Nanobody substitutions at a helical site on a Thermococcus PIN-family protein

A tryptophan, with a lysine beside it, was the most distinctive residue of the site studied here, a helical surface rich in aliphatic side chains. The target was a putative PIN-family toxin component of a toxin-antitoxin system from Thermococcus sp., possibly a single domain of it, and the binder was a 125-residue nanobody. All structures and binding outcomes were predicted by computer from modelled interfaces, and none was measured.

Target sequence: MKVVLDTNVVLGALIKPNGLASLLVRALDRERLVNYTSEDALTELSLKVAILQENERLSPTWKKTLAHFIAASEIVSPLHRFEICRDADDDKWLEIAYEAKADFILTWDRIFWI

Starting nanobody: QVQLVESGGGSVQAGGSLRLSCAASGNTDDLSNMGWFRQGPGKEREGVASINLLLKRTYYTDSVKGRFTISQDNAKNTIYLQMNSLKPEDTAMYFCAGSDRFAPPPLLVGAYAYWGRGTQVTVSS

Computed backbone of the complex, before any changes:
């Protein structure tokens, strides 16, 4: 199964060690439940994790959770640019999902079946 | 406290290769970034290459792109610098550095708090 987790789901897993997002990230596996990401998505994640670190908002286990997320993720380079979403920052998740032929995109407010 | 120990320096002729190693010890779980810096005679220390240990992202100064490769051993707290196609201009003391910051400016000397003693690299014509 191929999924695309948006940045806020990943950040939630780094903040709340026993929350639903943390359980989802720990369930990621390169053989059974692989996540897909991009360089642009990792850049966004990096900047937001740095802010959370400076504000002391990261859980004590955040490094282990992030390391697992990265190990269970594959990086794609989307060839297509979309202008579909109301928030243009969300188009990158569709671009990743298209390139990876992902089954689902997972966000805090919705689940997309593809 | 984090201790950094470099090895693998030496003398080579131009066009040659060297591989530097940096072993980290102590509170190594505190490290989020490691990198290589160098200081030539009469020059300021400059960033060469760095790696975010969590994201696995690498950064290089322009003068070494395509020639140098930074890597890490996930099983050990060790990073490497593979230096190919060496030039006399690469002659410097090479330092390993570490940062507990997750996203420091990747090649900025002031963003790194932990330093090794350095290993000399000399490239002759």
């Amino acid at each position: 199964m191929k999924v695309v987790l948006d940045t806020n789901v990943v950040l939630g897993a780094l903040i709340k060690p026993n929350g639903l997002a943390s359980l989802l990230v720990r369930a990621l596996d390169r053989e059974r439940l692989v996540n897909y990401t991009s360089e642009d998505a990792l850049t966004e994640l990096s900047l937001k994790v740095a802010i959370l670190q400076e504000n002391e908002r990261l859980s004590p286990t955040w490094k282990k959770t992030l390391a697992h997320f990265i190990a269970a993720s594959e990086i794609v380079s989307p060839l297509h640019r979309f202008e579909i979403c109301r928030d243009a920052d969300d188009d990158k998740w569709l671009e990743i999902a298209y390139e990876a032929k992902a089954d689902f995109i997972l966000t805090w407010d919705r689940i997309f079946w593809i | 406290q984090v201790q950094l120990v470099e090895s693998g320096g030496g003398s080579v002729q131009a066009g040659g290769s060297l591989r530097l190693s940096c072993a980290a010890s102590g509170n190594t779980d505190d490290l989020s970034n490691m990198g290589w810096f160098r200081q030539g005679p009469g020059k300021e220390r400059e960033g060469v290459a760095s790696i975010n240990l969590l994201l696995k992202r690498t950064y290089y100064t322009d003068s070494v792109k395509g020639r140098f490769t930074i890597s890490q051993d996930n099983a050990k707290n060790t990073i490497y610098l593979q230096m190919n196609s060496l030039k006399p201009e690469d002659t410097a003391m090479y330092f390993c550095a570490g940062s507990d910051r997750f996203a420091p400016p990747p090649l900025l000397v002031g963003a790194y708090a932990y330093w090794g003693r350095g290993t000399q690299v000399t490239v002759s014509s």

Numbering runs sequentially along each chain, not by an antibody scheme. Initially, the nanobody's CDR1 hydrogen-bonded to target Lys63, its CDR2 met Trp62, Leu66, Ile70 and Glu39, and its CDR3 lay across Ser46, Val49 and Gln53. Every substitution was made in the nanobody, and each trial was built on and compared with the best design so far, the current lead.

The first trial changed Arg57 to Met in CDR2 and Arg101 to Lys in CDR3. Arg57 had formed a salt bridge with target Glu39 and a hydrogen bond with Thr43, whereas Arg101 only grazed Gln53. Predicted affinity rose, and both substitutions were kept. Met57 packed against target Leu42, Lys101 found no stable partner, and the nanobody's Ala103 reached Ser46, although hydrogen bonds from its residues 30, 32 and 100 disappeared. Nonpolar packing may have suited position 57 better than an exposed ion pair.

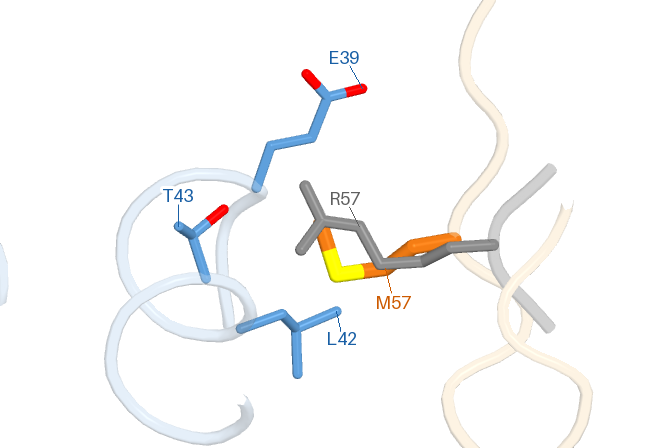
Arg57 to Met beside Glu39, Leu42 and Thr43, with the old side chain gray, the new one orange and target residues blue. Here and below, any dashes link polar atoms that lie close in one sampled model; the description keeps to bonds found in a majority of the models.

The second trial combined Leu54 to Tyr in CDR2 with Phe102 to Gly in CDR3. Leu54 had rested on target Trp62, Lys63 and Leu66, and Phe102 on Ser46, Val49, Ala50, Trp62 and Leu66. The pair was predicted to be strongly deleterious. No reliable binding arrangement emerged, plausibly because glycine removed a large hydrophobic surface while tyrosine crowded the neighbouring patch.

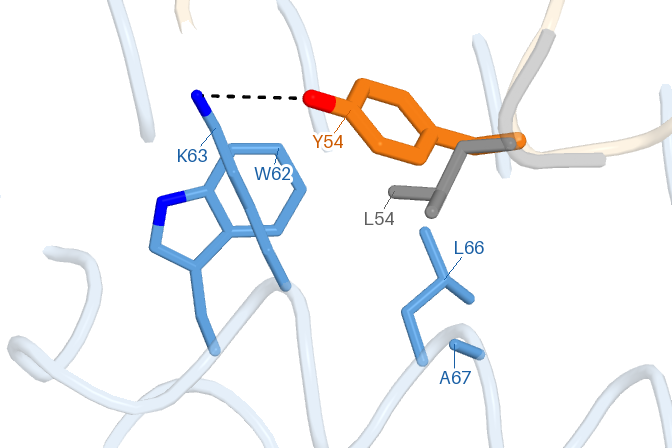
Leu54 to Tyr near target Trp62, Lys63, Leu66 and Ala67.

In the third trial, Leu55 to Ile accompanied Phe102 to Leu. Leu55, in CDR2, had touched target Ser46, Leu66 and Ile70, adjoining the surface under Phe102. Predicted affinity fell sharply. Ile55 touched Leu42 and Ile70, while Leu102 lay on Val49, Ala50 and Gln53, no longer reaching Trp62 or Leu66. Hydrophobicity without the ring's reach was probably insufficient.

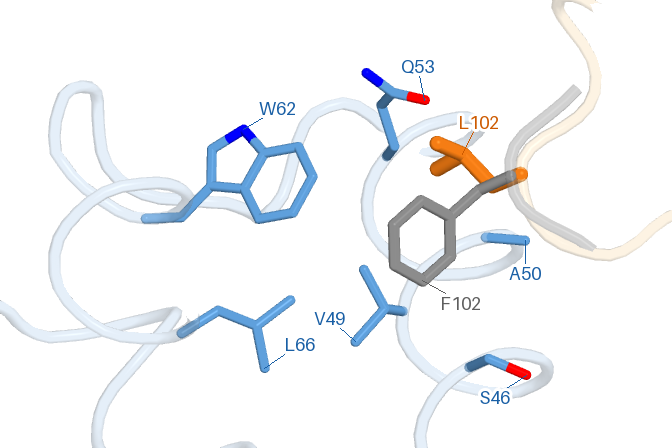
Phe102 to Leu among target Ser46, Val49, Ala50, Gln53, Trp62 and Leu66.

The fourth trial changed Leu55 to Lys and Lys56 to Tyr, two CDR2 neighbours that had both contacted target Ile70. A large loss of predicted affinity followed. The complex could not be modelled with confidence, perhaps because burying a charge against Leu66 and Ile70 was costly.

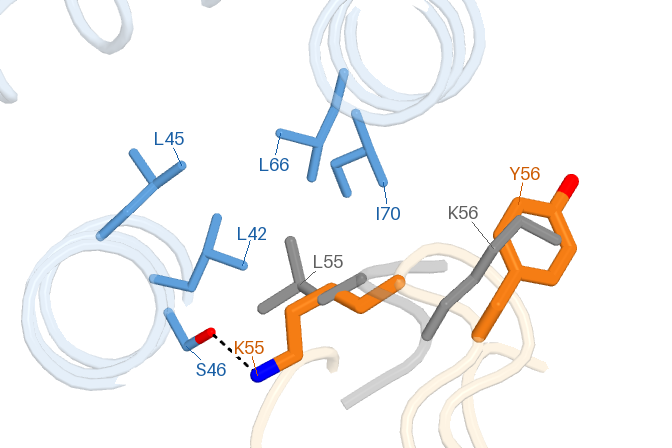
Leu55 to Lys and Lys56 to Tyr near target Leu42, Leu66 and Ile70.

The fifth trial made two CDR1 substitutions, Asp30 to Val and Ser32 to Asp. Neither old residue had a persistent target contact in the current lead. This combination was predicted to be beneficial and was carried forward. Val30 remained unengaged, but Asp32 formed a salt bridge with target Lys63. That pairing was the likelier source of the gain, though it was not tested alone.

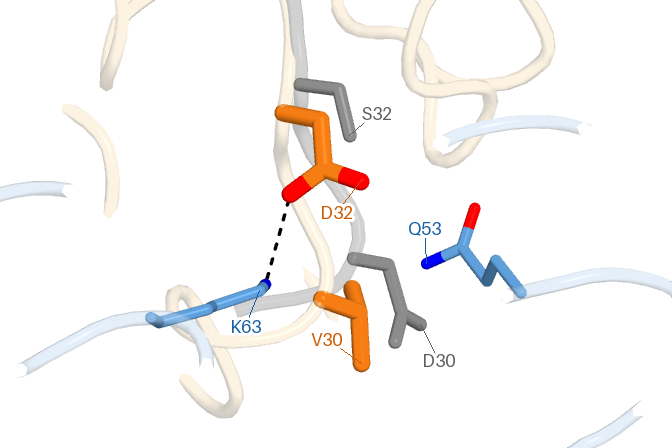
Ser32 to Asp and Asp30 to Val, with target Gln53 and Lys63.

The sixth trial paired Leu55 to Phe with Lys56 to Arg, again altering both residues that lay on target Ile70. Predicted affinity dropped steeply. Phe55 kept the leucine's partners and added Leu42 and Leu45, but Arg56 made no lasting contact, and the nanobody's Leu54 left Trp62 and Lys63. The ring may have gained its contacts by displacing the rest of the loop.

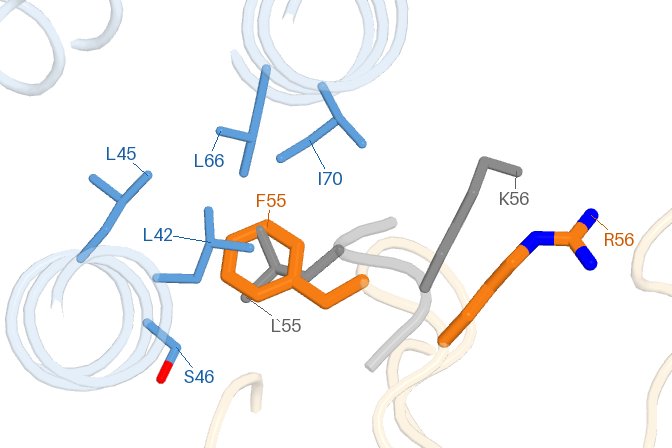
Leu55 to Phe and Lys56 to Arg near target Leu42, Leu45, Leu66 and Ile70.

Leu55 to Met and Phe102 to Thr made up the seventh trial, replacing two residues that had shared target Ser46 and Leu66. The predicted effect was severely deleterious. Met55 extended to Leu42 and Leu45, whereas Thr102 packed only on Ala50 and hydrogen-bonded to Gln53. The nanobody's Leu54 also lost Leu66. A small polar residue apparently could not replace the ring's broad coverage.

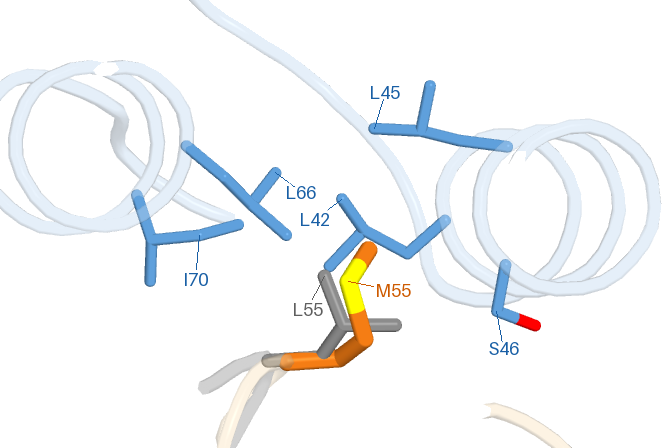
Leu55 to Met among target Leu42, Leu45, Ser46, Leu66 and Ile70.

The eighth trial changed Leu54 to Met and Phe102 to Tyr, both of which had lain against target Trp62 and Leu66. Predicted affinity fell a long way, and no dependable pose was found. A buried hydroxyl or a longer, more flexible chain could have been responsible, but there were no contacts to decide between them.

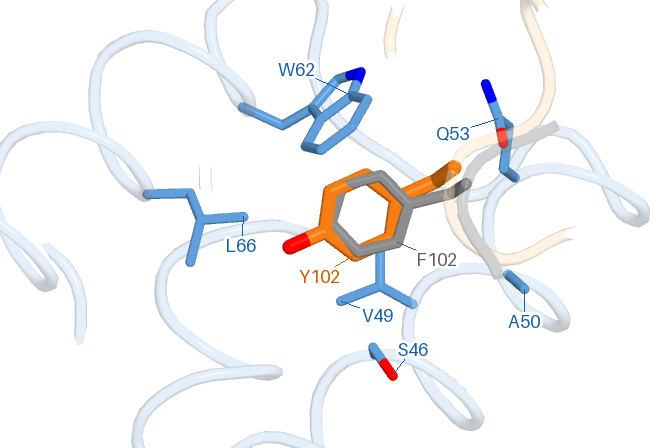
Phe102 to Tyr near target Val49, Ala50, Trp62 and Leu66.

In the ninth trial, Leu54 to Glu was joined by Met57 to Leu. The leucine had covered target Trp62, Lys63 and Leu66, and the methionine Leu42. Together they were predicted to be deleterious. Leu57 touched Glu39 and Leu42, while Glu54 retained only Lys63, without a salt bridge. The lost packing on Trp62 and Leu66 was the probable cost.

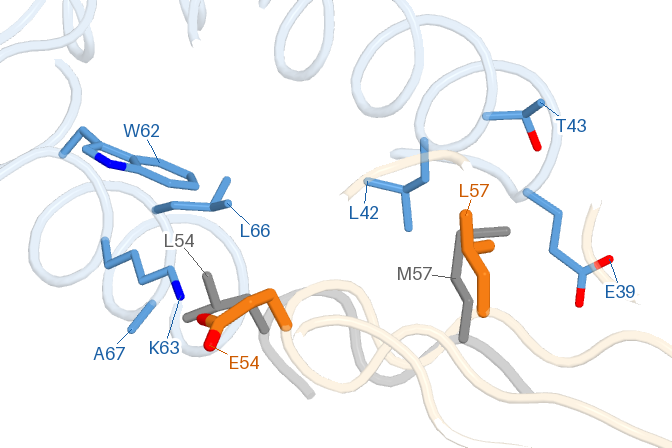
Leu54 to Glu and Met57 to Leu, with target Glu39, Leu42, Trp62, Lys63 and Leu66.

The tenth trial combined Leu54 to Asp with Met57 to Leu, disturbing the same contacts around target Trp62 and Leu42. Predicted affinity fell heavily, leaving no trustworthy pose. Only position 54 distinguished this variant from the previous one, so aspartate was less well tolerated there than glutamate, perhaps because it held its charge closer to the nonpolar surface.

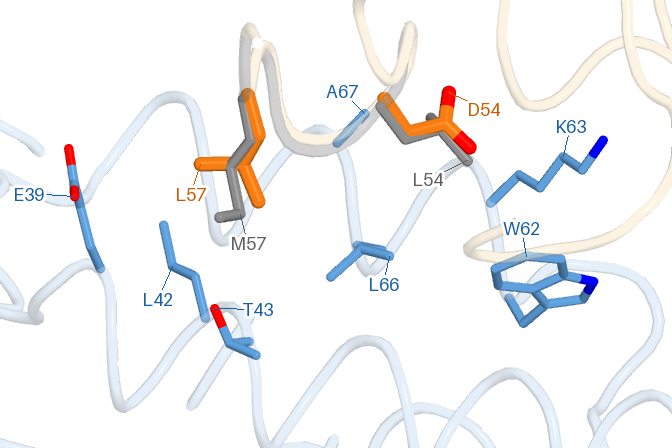
Leu54 to Asp and Met57 to Leu laid onto the earlier design's pose, with target Leu42, Trp62, Lys63 and Leu66.

The eleventh trial changed Leu54 to Phe, over the target's Trp62 patch, and Lys56 to Ser, where the lysine had touched Ile70. The substitutions were predicted to be highly deleterious. Phe54 contacted only Lys63, and Ser56 had no steady partner. Shape may therefore have mattered at position 54 as much as hydrophobicity, although the lost Ile70 contact could have contributed.

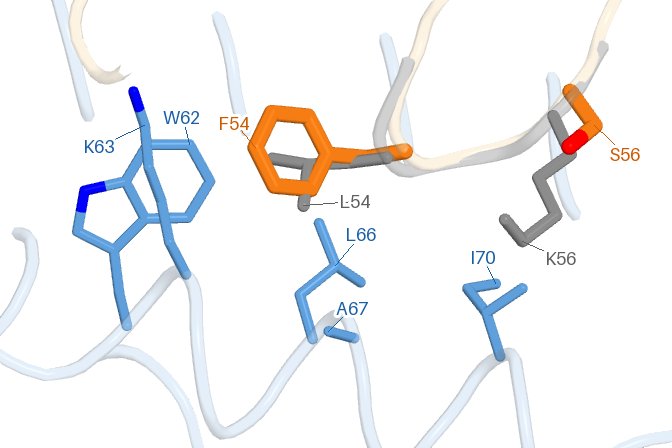
Leu54 to Phe and Lys56 to Ser near target Trp62, Lys63, Leu66 and Ile70.

Leu54 to Val and Phe102 to Trp, in the twelfth trial, resized the two residues on target Trp62. There was a large fall in predicted affinity. Val54 reached only Leu66. Trp102 kept most of the phenylalanine's packing and hydrogen-bonded to Ser46, but the nanobody's Ala103 lost Ser46 and Leu47. Valine may have been too short, the indole too bulky, or both.

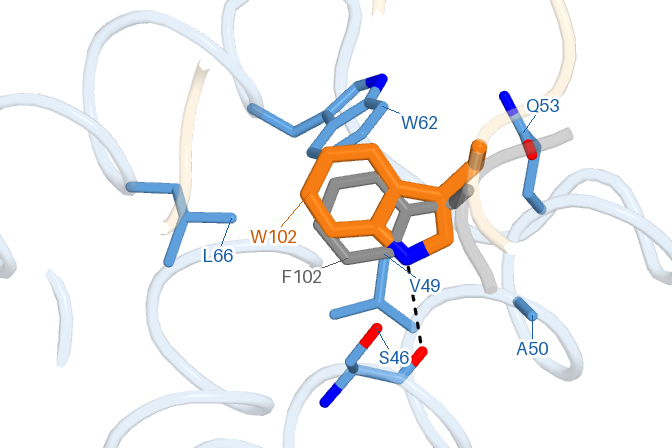
Phe102 to Trp among target Ser46, Val49, Ala50, Trp62 and Leu66.

The thirteenth trial introduced Asp32 to Val and Leu55 to Arg. Asp32 had paired with target Lys63, and Leu55 had packed on Ser46, Leu66 and Ile70. Predicted affinity declined drastically. Val32 touched Trp62 and Lys63, while Arg55 formed a salt bridge with Glu39 and hydrogen bonds with Ser46 and the Leu42 backbone. These polar links seemingly could not repay the loss of the Lys63 ion pair and of packing on Leu66 and Ile70.

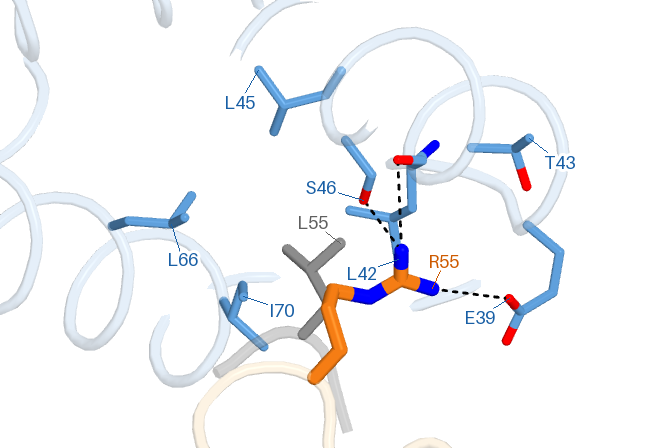
Leu55 to Arg with target Glu39, Leu42, Ser46, Leu66 and Ile70.

The fourteenth trial coupled Met57 to Leu with Pro104 to Ile in CDR3. Met57 had lain on target Leu42, and Pro104 had no consistent contact. Predicted affinity rose, making this variant the current lead. Leu57 packed on Glu39 and Leu42, and Ile104 on Leu47. The nanobody's Phe102 gained a backbone hydrogen bond to Gln53 but left Leu66, and its Ala103 disengaged. Better nonpolar coverage at the site's edges was a plausible explanation, though neither substitution was isolated.

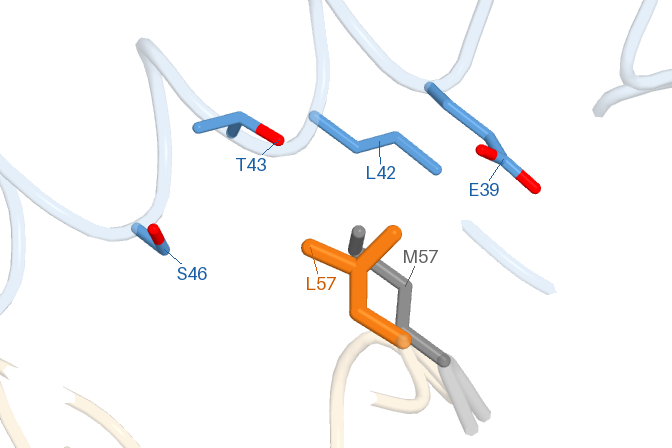
Met57 to Leu beside target Glu39, Leu42, Thr43 and Ser46.

The fifteenth trial changed Leu55 to Ile and, in CDR3, Asp100 to Trp. Leu55 had still occupied target Ser46, Leu66 and Ile70, while Asp100 merely brushed Gln53. The result was predicted to be deleterious. Ile55 shifted to Leu42, Leu45 and Ser46, and Trp100 found no stable partner. An unengaged indole may have perturbed its loop while offering nothing in return.

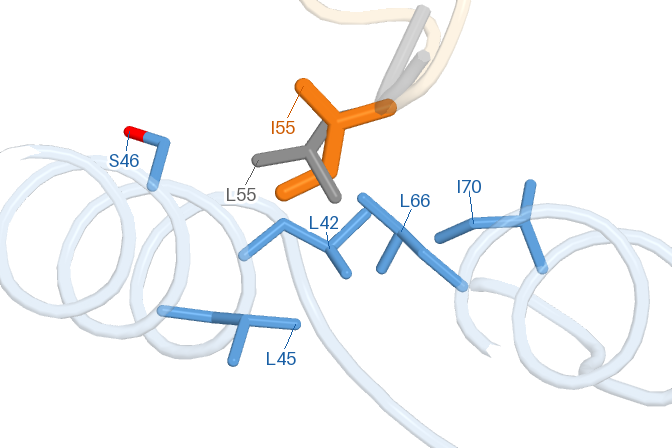
Leu55 to Ile near target Leu42, Leu45, Ser46, Leu66 and Ile70.

Thr28 to Val in CDR1 and Asp100 to Glu formed the sixteenth trial. Thr28 had no regular target contact, and Asp100 only its marginal one with Gln53. The pair was predicted to be neutral and was not retained. The new residues were just as peripheral, which probably explained the tolerance.

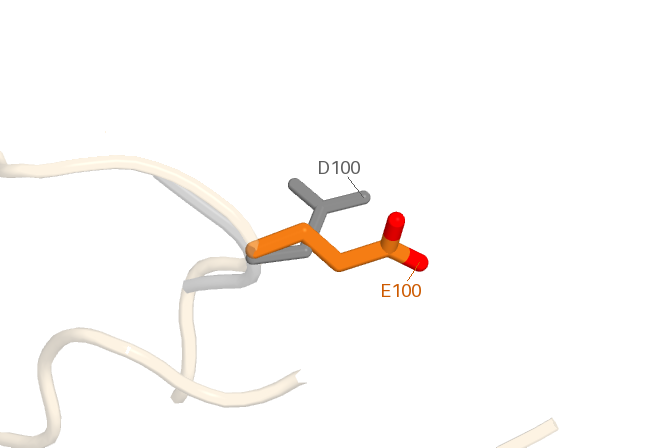
Asp100 to Glu, with no target residue close enough to be drawn.

The seventeenth trial combined Leu55 to Ile, on the target's Leu66 and Ile70 patch, with Lys101 to Arg, where the lysine had skimmed Gln53. Predicted affinity was essentially unchanged, and the current lead stood. Ile55 packed on Leu42, Leu45, Ser46 and Leu66, and Arg101 hydrogen-bonded to the Gln53 backbone. Unless that bond masked a cost, isoleucine was tolerated, suggesting that its companion substitutions caused the losses in the third and fifteenth trials.

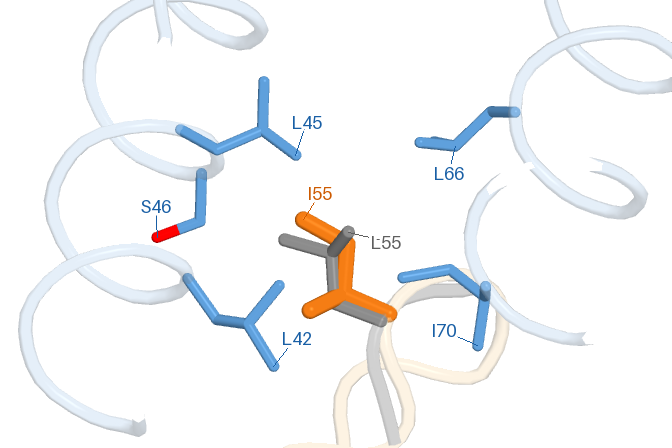
Leu55 to Ile with target Leu42, Leu45, Ser46, Leu66 and Ile70.

The best design overall came from the fourteenth trial and carried Asp30 to Val, Ser32 to Asp, Arg57 to Leu, Arg101 to Lys and Pro104 to Ile. Its predicted affinity was far above that of the starting nanobody, and its interface was modelled with confidence.

Final nanobody: QVQLVESGGGSVQAGGSLRLSCAASGNTDVLDNMGWFRQGPGKEREGVASINLLLKLTYYTDSVKGRFTISQDNAKNTIYLQMNSLKPEDTAMYFCAGSDKFAIPPLLVGAYAYWGRGTQVTVSS

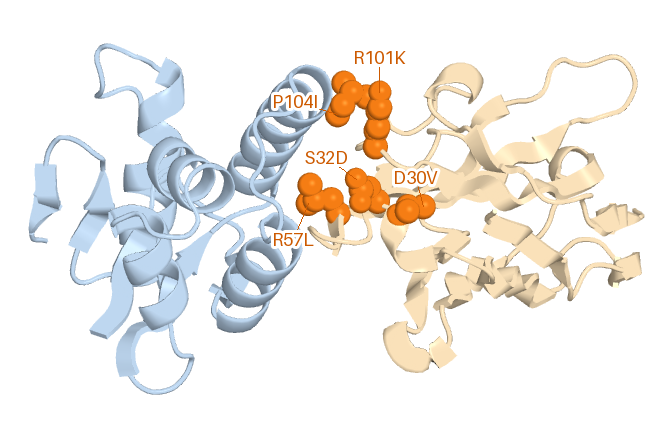
The whole final complex, with the target pale blue, the nanobody pale orange and side chains differing from the start as orange spheres.

With the caveat that substitutions were always paired, the predictions favored a closely fitted hydrophobic core on the nanobody: Leu54 on target Trp62, Lys63 and Leu66, Phe102 across Ser46, Val49, Ala50 and Trp62, and leucine, or possibly isoleucine, at position 55 near Leu66. Every variant that replaced Leu54 or Phe102 lost predicted affinity. Around this core, they favored aliphatic side chains at position 57 against target Leu42 and at 104 against Leu47, and an aspartate at 32 to pair with Lys63 and hydrogen-bond to Gln53. They disfavored charge at positions 54 and 55, added bulk at either, and shrinking or elaborating the ring at 102, even when the replacement made new contacts of its own.